# A minibinder against a Negativicutes helix-turn-helix protein

## The starting interface

The starting design is an 81-residue minibinder that sets helices 1, 3 and 4 and a loop against a DNA-binding helix-turn-helix protein from Negativicutes. Every structure and binding outcome described here comes from computation, not measurement.

Target sequence: MKTWDDYKRHVKDISDQDRRNMEEIEEAAAIVASLIRRRQELGLSQRALAERCGIPQSSVVRMETMKTRPKLDTLIKITQALNLKLQLTVPAS

Starting design: MSPLGRILQVAADGRAYLSRAAEGEVELTEEARREIRRRARAVDPPLVDFLTEVMEMVERGEAEAVREQAEEAQRLFNAAQ

A model of the two together, with the target as the first chain:
Amino acid sequence: MKTWDDYKRHVKDISDQDRRNMEEIEEAAAIVASLIRRRQELGLSQRALAERCGIPQSSVVRMETMKTRPKLDTLIKITQALNLKLQLTVPAS
Amino acid sequence: MSPLGRILQVAADGRAYLSRAAEGEVELTEEARREIRRRARAVDPPLVDFLTEVMEMVERGEAEAVREQAEEAQRLFNAAQ
């Protein structure tokens, strides 16, 4: 077990429930990581992003640490402030 | 706390300490290494091997990589709550 990806793969093999839970968490975490990366690319502080969205800075901090699960409306405000567009895609098989 | 949550908590706590050590904020003593391994073994023995590799990354001076992985691990633990 040598990398974080190797360990995450191991966790998904502990049980079917752990696999499903971990896959959901990873997908959500990947979205949050992309939002953080985009904010940094734009040179925005968490405070500046919150101001653009009309939400408290603490809400941005809690979203970026995944201490809260934002409502869809809040997520849309955040992506618009970051010049991003949410889209759903069908995965390749 | 769920079993997955306990595993992710120990992984996140261990990586956070190791990230601080990589940035020189704390010392990675043999006592700290033993405690990190002890906690990992108690929840999921394969976590010991992974955290040992992270300790090697700290010794190699790979501070940014350790920090980035620690932040991801913390998000995963928070999401599991």

The binder gathers around the target's Trp4 and Tyr7. Binder residues Arg15, Phe50, Glu72 and Leu76 meet Trp4, while Ile7, Asp44, Leu47 and Phe50 meet Tyr7. The end of binder helix 4 extends to the target's Thr65, Met66, Lys67 and Arg69.

Each variant is made from, and compared with, the best design so far, called the template.

## Helices 4 and 1

Q69L leaves computed binding about the same. Neither glutamine nor leucine at this helix 4 position keeps a steady contact with the target.

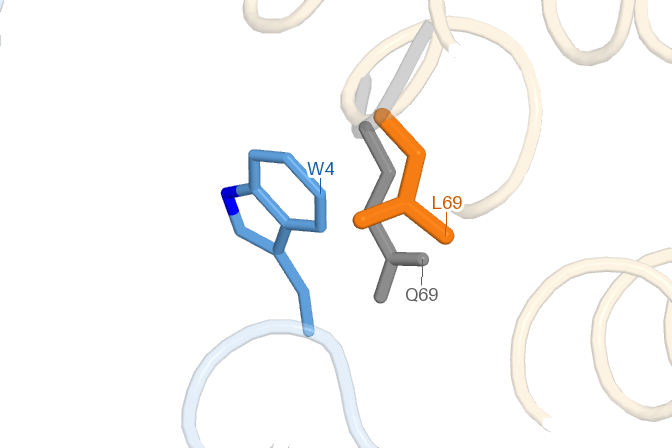
Q69L near target Trp4, with the old side chain in gray, the new one in orange and the target residue in blue. Here and below, any dashes link polar atoms that lie close in one sampled model; only those that persist from model to model count as bonds in the text.

R75I is predicted to make little difference. The helix 4 arginine lies against the target's Ile36, Thr65 and Met66, whereas isoleucine reaches only Met66. Elsewhere, binder Ala11 meets target Trp4 and binder Leu76 loses target Ile25. The arginine's longer reach appears dispensable.

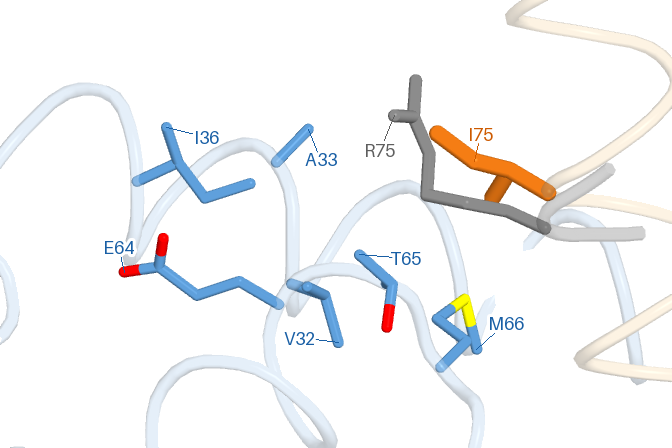
R75I with target Ile36, Thr65, Met66 and their neighbors.

L8Y is predicted to impair binding. The helix 1 leucine only grazes target Met22, yet with tyrosine the binder cannot be placed on the target with confidence. A large, polar-tipped ring may not fit here.

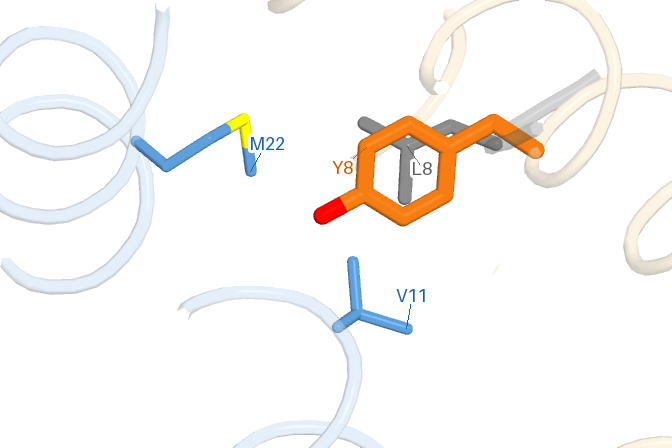
L8Y with target Val11 and Met22.

With E64R, predicted binding holds level. This helix 4 position has no lasting contact with the target before or after, which probably explains why its charge can be reversed.

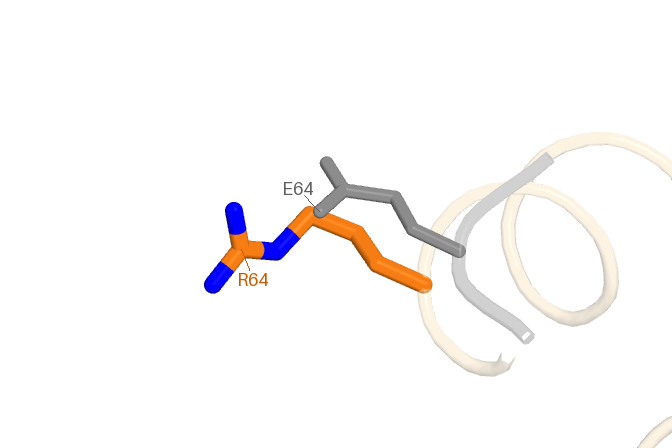
E64R, with no target residue close enough to be drawn.

## The loop and its neighboring helices

D44W brings a large predicted loss. Asp44, in the binder's loop, rests against the target's Tyr7 and His10 and hydrogen-bonds to both. Tryptophan leaves no reliable bound arrangement, probably because it cannot replace a small carboxylate as a partner for these polar rings.

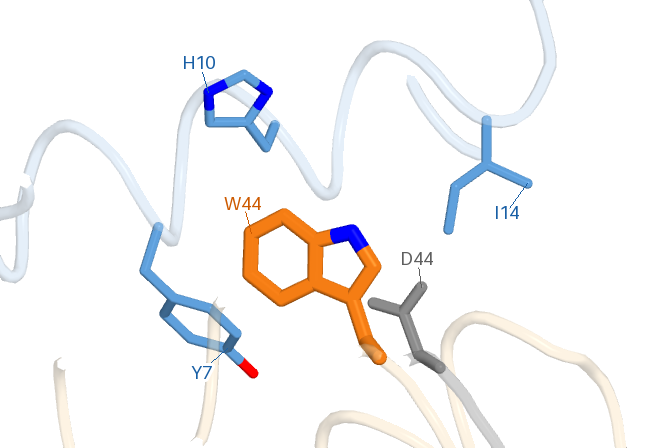
D44W with target Tyr7, His10 and Ile14.

E53D has no appreciable effect on computed binding. The helix 3 glutamate lies along target Lys2, which the shorter aspartate only brushes, and binder Ala11 picks up target Trp4. Close packing on Lys2 seems unnecessary, at least while the negative charge remains.

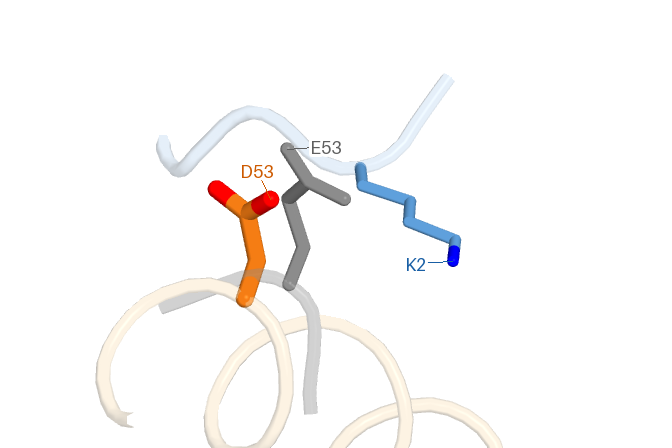
E53D beside target Lys2.

D44L is predicted to bind far worse. Leucine is nearer to aspartate in size but cannot make its hydrogen bonds to target Tyr7 and His10, and the binder's placement is again uncertain. Together with D44W, this points to lost polar bonding more than to bulk alone.

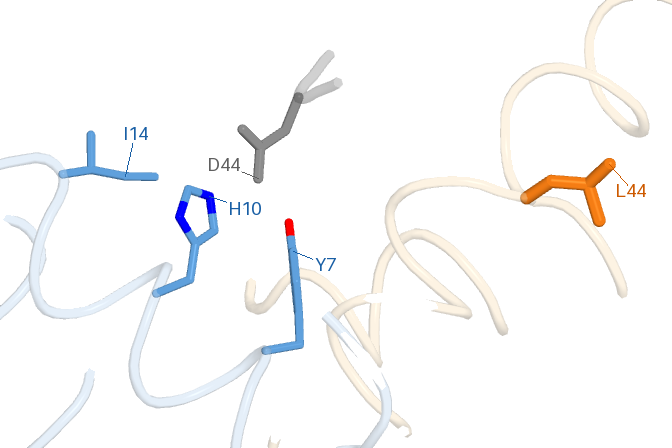
D44L laid onto the template's pose, with target Tyr7, His10 and Ile14.

R75N is neutral in the prediction. Asparagine gives up target Ile36 but keeps Thr65 and Met66, and binder Ala11 again meets target Trp4. This helix 4 site evidently accepts polar and nonpolar side chains alike.

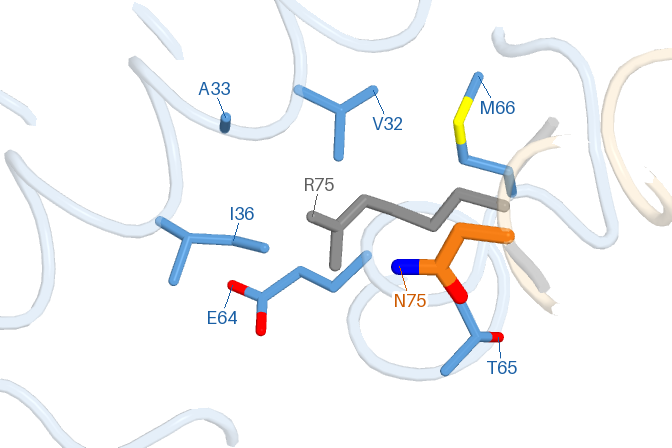
R75N with target Ile36, Thr65, Met66 and their neighbors.

L51F is predicted to bind about as well as the template, which is still the starting design. Neither side chain at this helix 3 position steadily engages the target, so the ring adds no evident interface.

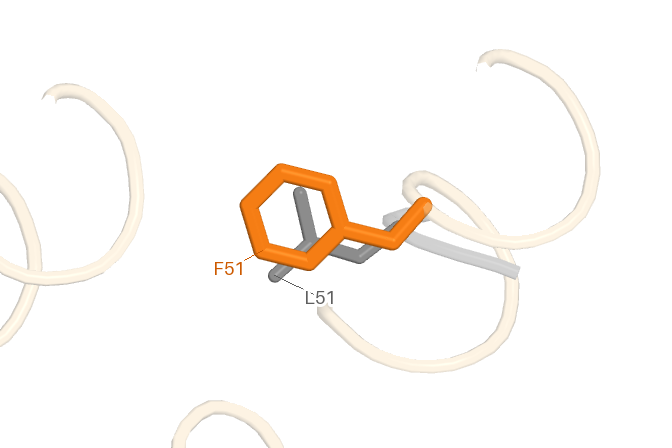
L51F, with no target residue near enough to show.

## Around the target's Trp4

L76F is predicted to improve binding. The helix 4 leucine touches the target's Trp4 and Ile25. Phenylalanine keeps both and also reaches Lys8, Met22, Glu26 and Ala29. The ring appears to fill a hollow between target helices, lined by nonpolar groups and the carbon stems of charged residues. That seemingly outweighs the loss of the salt bridge from binder Glu72 to target Lys8. This variant becomes the template.

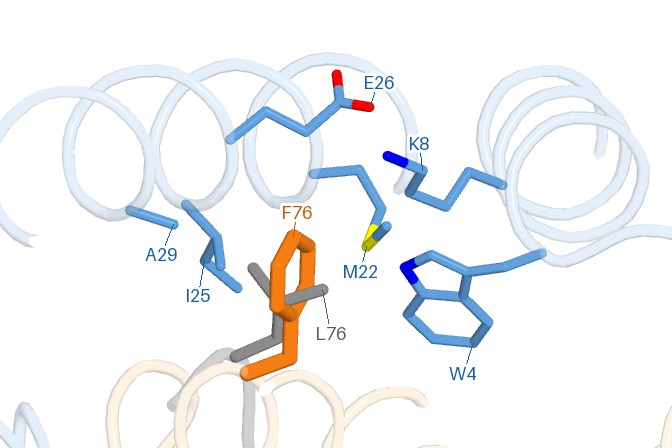
L76F among target Trp4, Lys8, Met22, Ile25, Glu26 and Ala29.

With A11V, computed binding goes up. The helix 1 alanine has no steady target contact in the template, while valine sits against target Trp4. Its extra methyl groups plausibly secure a contact that alanine makes only in some variants. The template now carries A11V/L76F.

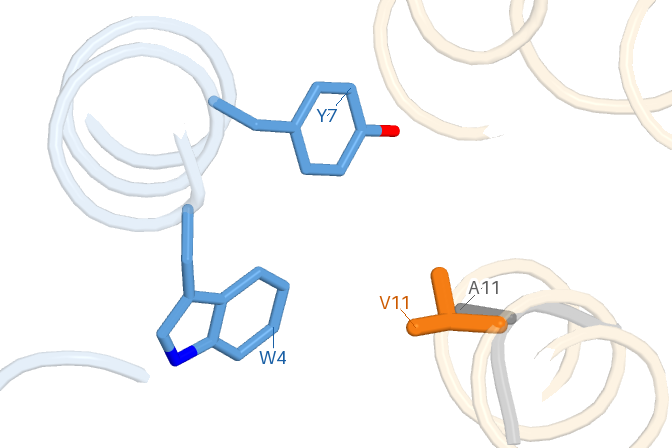
A11V with target Trp4 and Tyr7.

Q69M is predicted to diminish binding sharply. Neither glutamine nor methionine holds a steady contact with the target, so the contacts do not explain the result. Leucine is tolerated here in the starting design, but both the side chain and the template differ in that comparison.

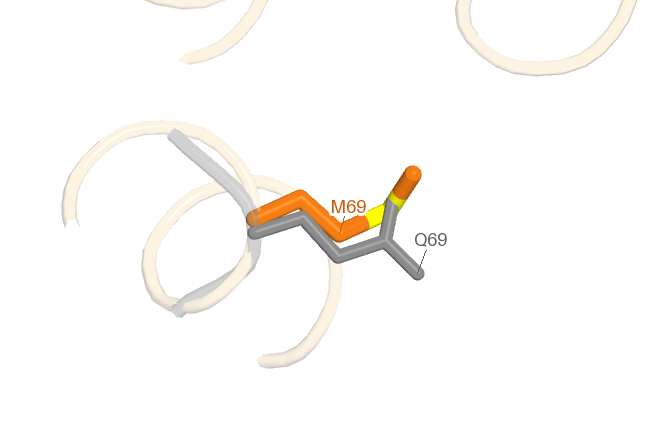
Q69M, with no target residue within drawing range.

L8V causes a large predicted loss. In this template, leucine lightly touches the target's Trp4, Met22 and Ile25, and with valine the complex has no dependable geometry. Since both a larger and a smaller replacement fare worse, leucine's shape may matter more than its faint contacts suggest, perhaps by seating helix 1.

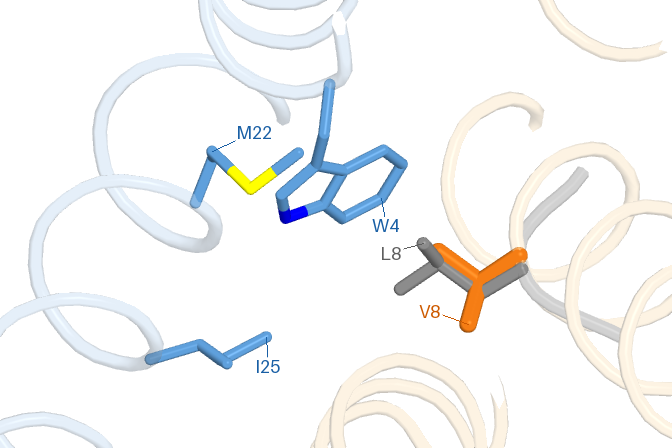
L8V with target Trp4, Met22 and Ile25.

R15L is predicted to boost binding. The helix 1 arginine by now only skims target Trp4, and leucine makes no steady target contact. The other changes lie elsewhere: binder Leu4, Asp49 and Gln69 gain contacts with target Met22, Met1 and Trp4, respectively. Target Met1 also loses its contact with binder Pro46 and its backbone hydrogen bond with binder Phe50. The benefit may therefore be indirect, through a resettling of the interface. The template becomes A11V/R15L/L76F.

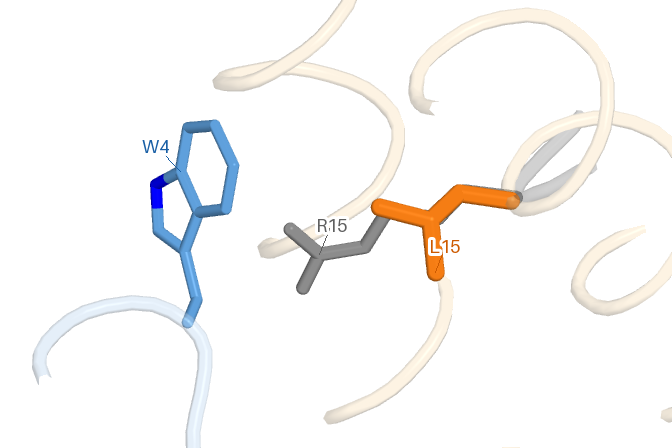
R15L near target Trp4.

## The contact face of helix 4

With F76W, computed binding goes down. Tryptophan keeps the target's Lys8, Met22 and Glu26 but loses Trp4, Ile25 and Ala29. Binder Leu4, Ile7 and Asp49 also part from target Asn21, Tyr7 and Met1, respectively, although binder Val11 gains Tyr7 and Pro46 regains Met1. The double ring is probably too large to sit as phenylalanine does, and Phe76 stays.

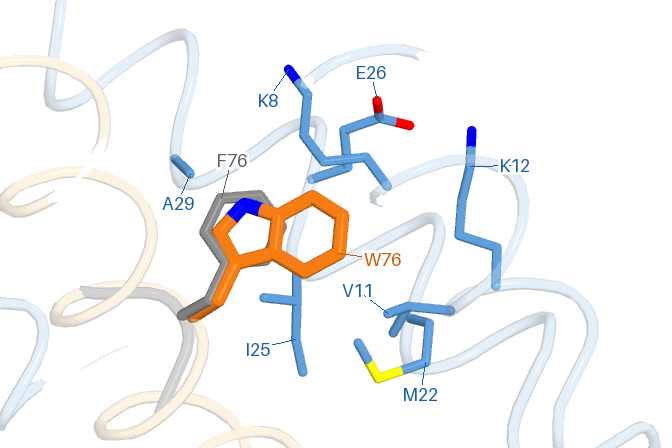
F76W with target Lys8, Met22, Ile25, Glu26, Ala29 and their neighbors.

R75V leaves predicted binding essentially unchanged. Valine retains target Met66 and lets go of Thr65. Binder Gln69 gains a hydrogen bond to the backbone of target Trp4, while binder Asp49 loses target Met1. The position again looks permissive, and the template keeps its arginine.

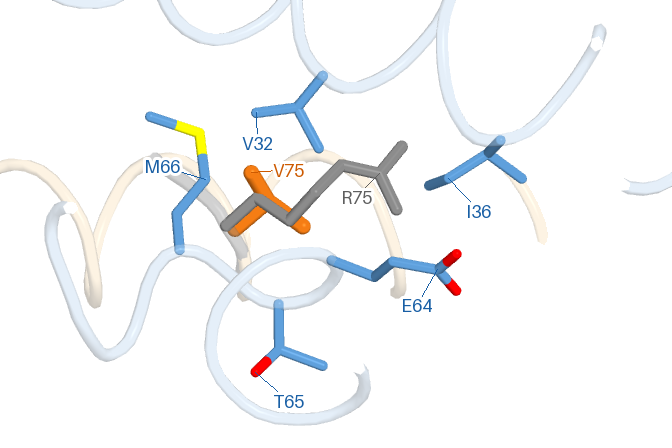
R75V with target Val32, Ile36, Glu64, Thr65 and Met66.

E72Y is predicted to impair binding severely. In the template, glutamate lies against target Trp4, hydrogen-bonds to it and once more forms a salt bridge with target Lys8. Tyrosine touches both and hydrogen-bonds to Lys8, but gives up the charge pair and the hydrogen bond to Trp4, which probably accounts for much of the loss. Binder Leu4 also loses target Asn21 and binder Phe76 loses target Ala29, while binder Pro46 and Phe50 recover their links to target Met1. The mutation is not kept.

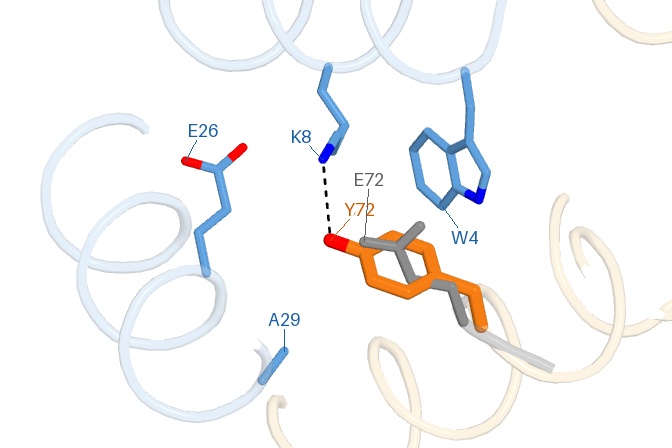
E72Y with target Trp4, Lys8, Glu26 and Ala29.

## The whole interface

The best design overall is A11V/R15L/L76F. It is predicted to bind far better than the starting design, and its interface is modelled with confidence.

Final design: MSPLGRILQVVADGLAYLSRAAEGEVELTEEARREIRRRARAVDPPLVDFLTEVMEMVERGEAEAVREQAEEAQRFFNAAQ

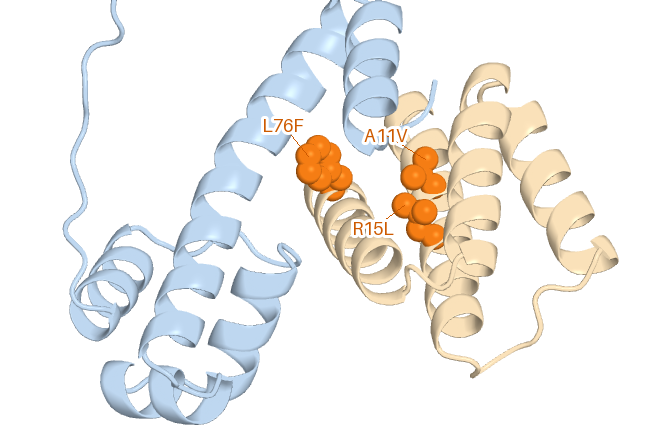
The final complex, with the target in pale blue, the binder in pale orange and the side chains of A11V/R15L/L76F as orange spheres.

The predictions favor a binder that surrounds the target's Trp4 and Tyr7 with well-fitted nonpolar side chains. On the binder, that means phenylalanine at 76, spanning from target Trp4 to the helix bearing Met22 and Ile25, and valine at 11. Binder Ile7, Leu47 and Phe50 also line this surface, though no variant tests them. Leucine is preferred to arginine at 15, apparently for indirect reasons.

The predictions also favor keeping the binder's carboxylates at Asp44, facing target Tyr7 and His10, and at Glu72, facing target Trp4 and Lys8. Binder position 75 accepts varied side chains, and 51, 53 and 64 tolerate the one replacement tried at each. The changes to avoid are hydrophobic or aromatic replacements for Asp44, tyrosine at 72, tryptophan at 76, tyrosine or valine in place of Leu8, and methionine at 69.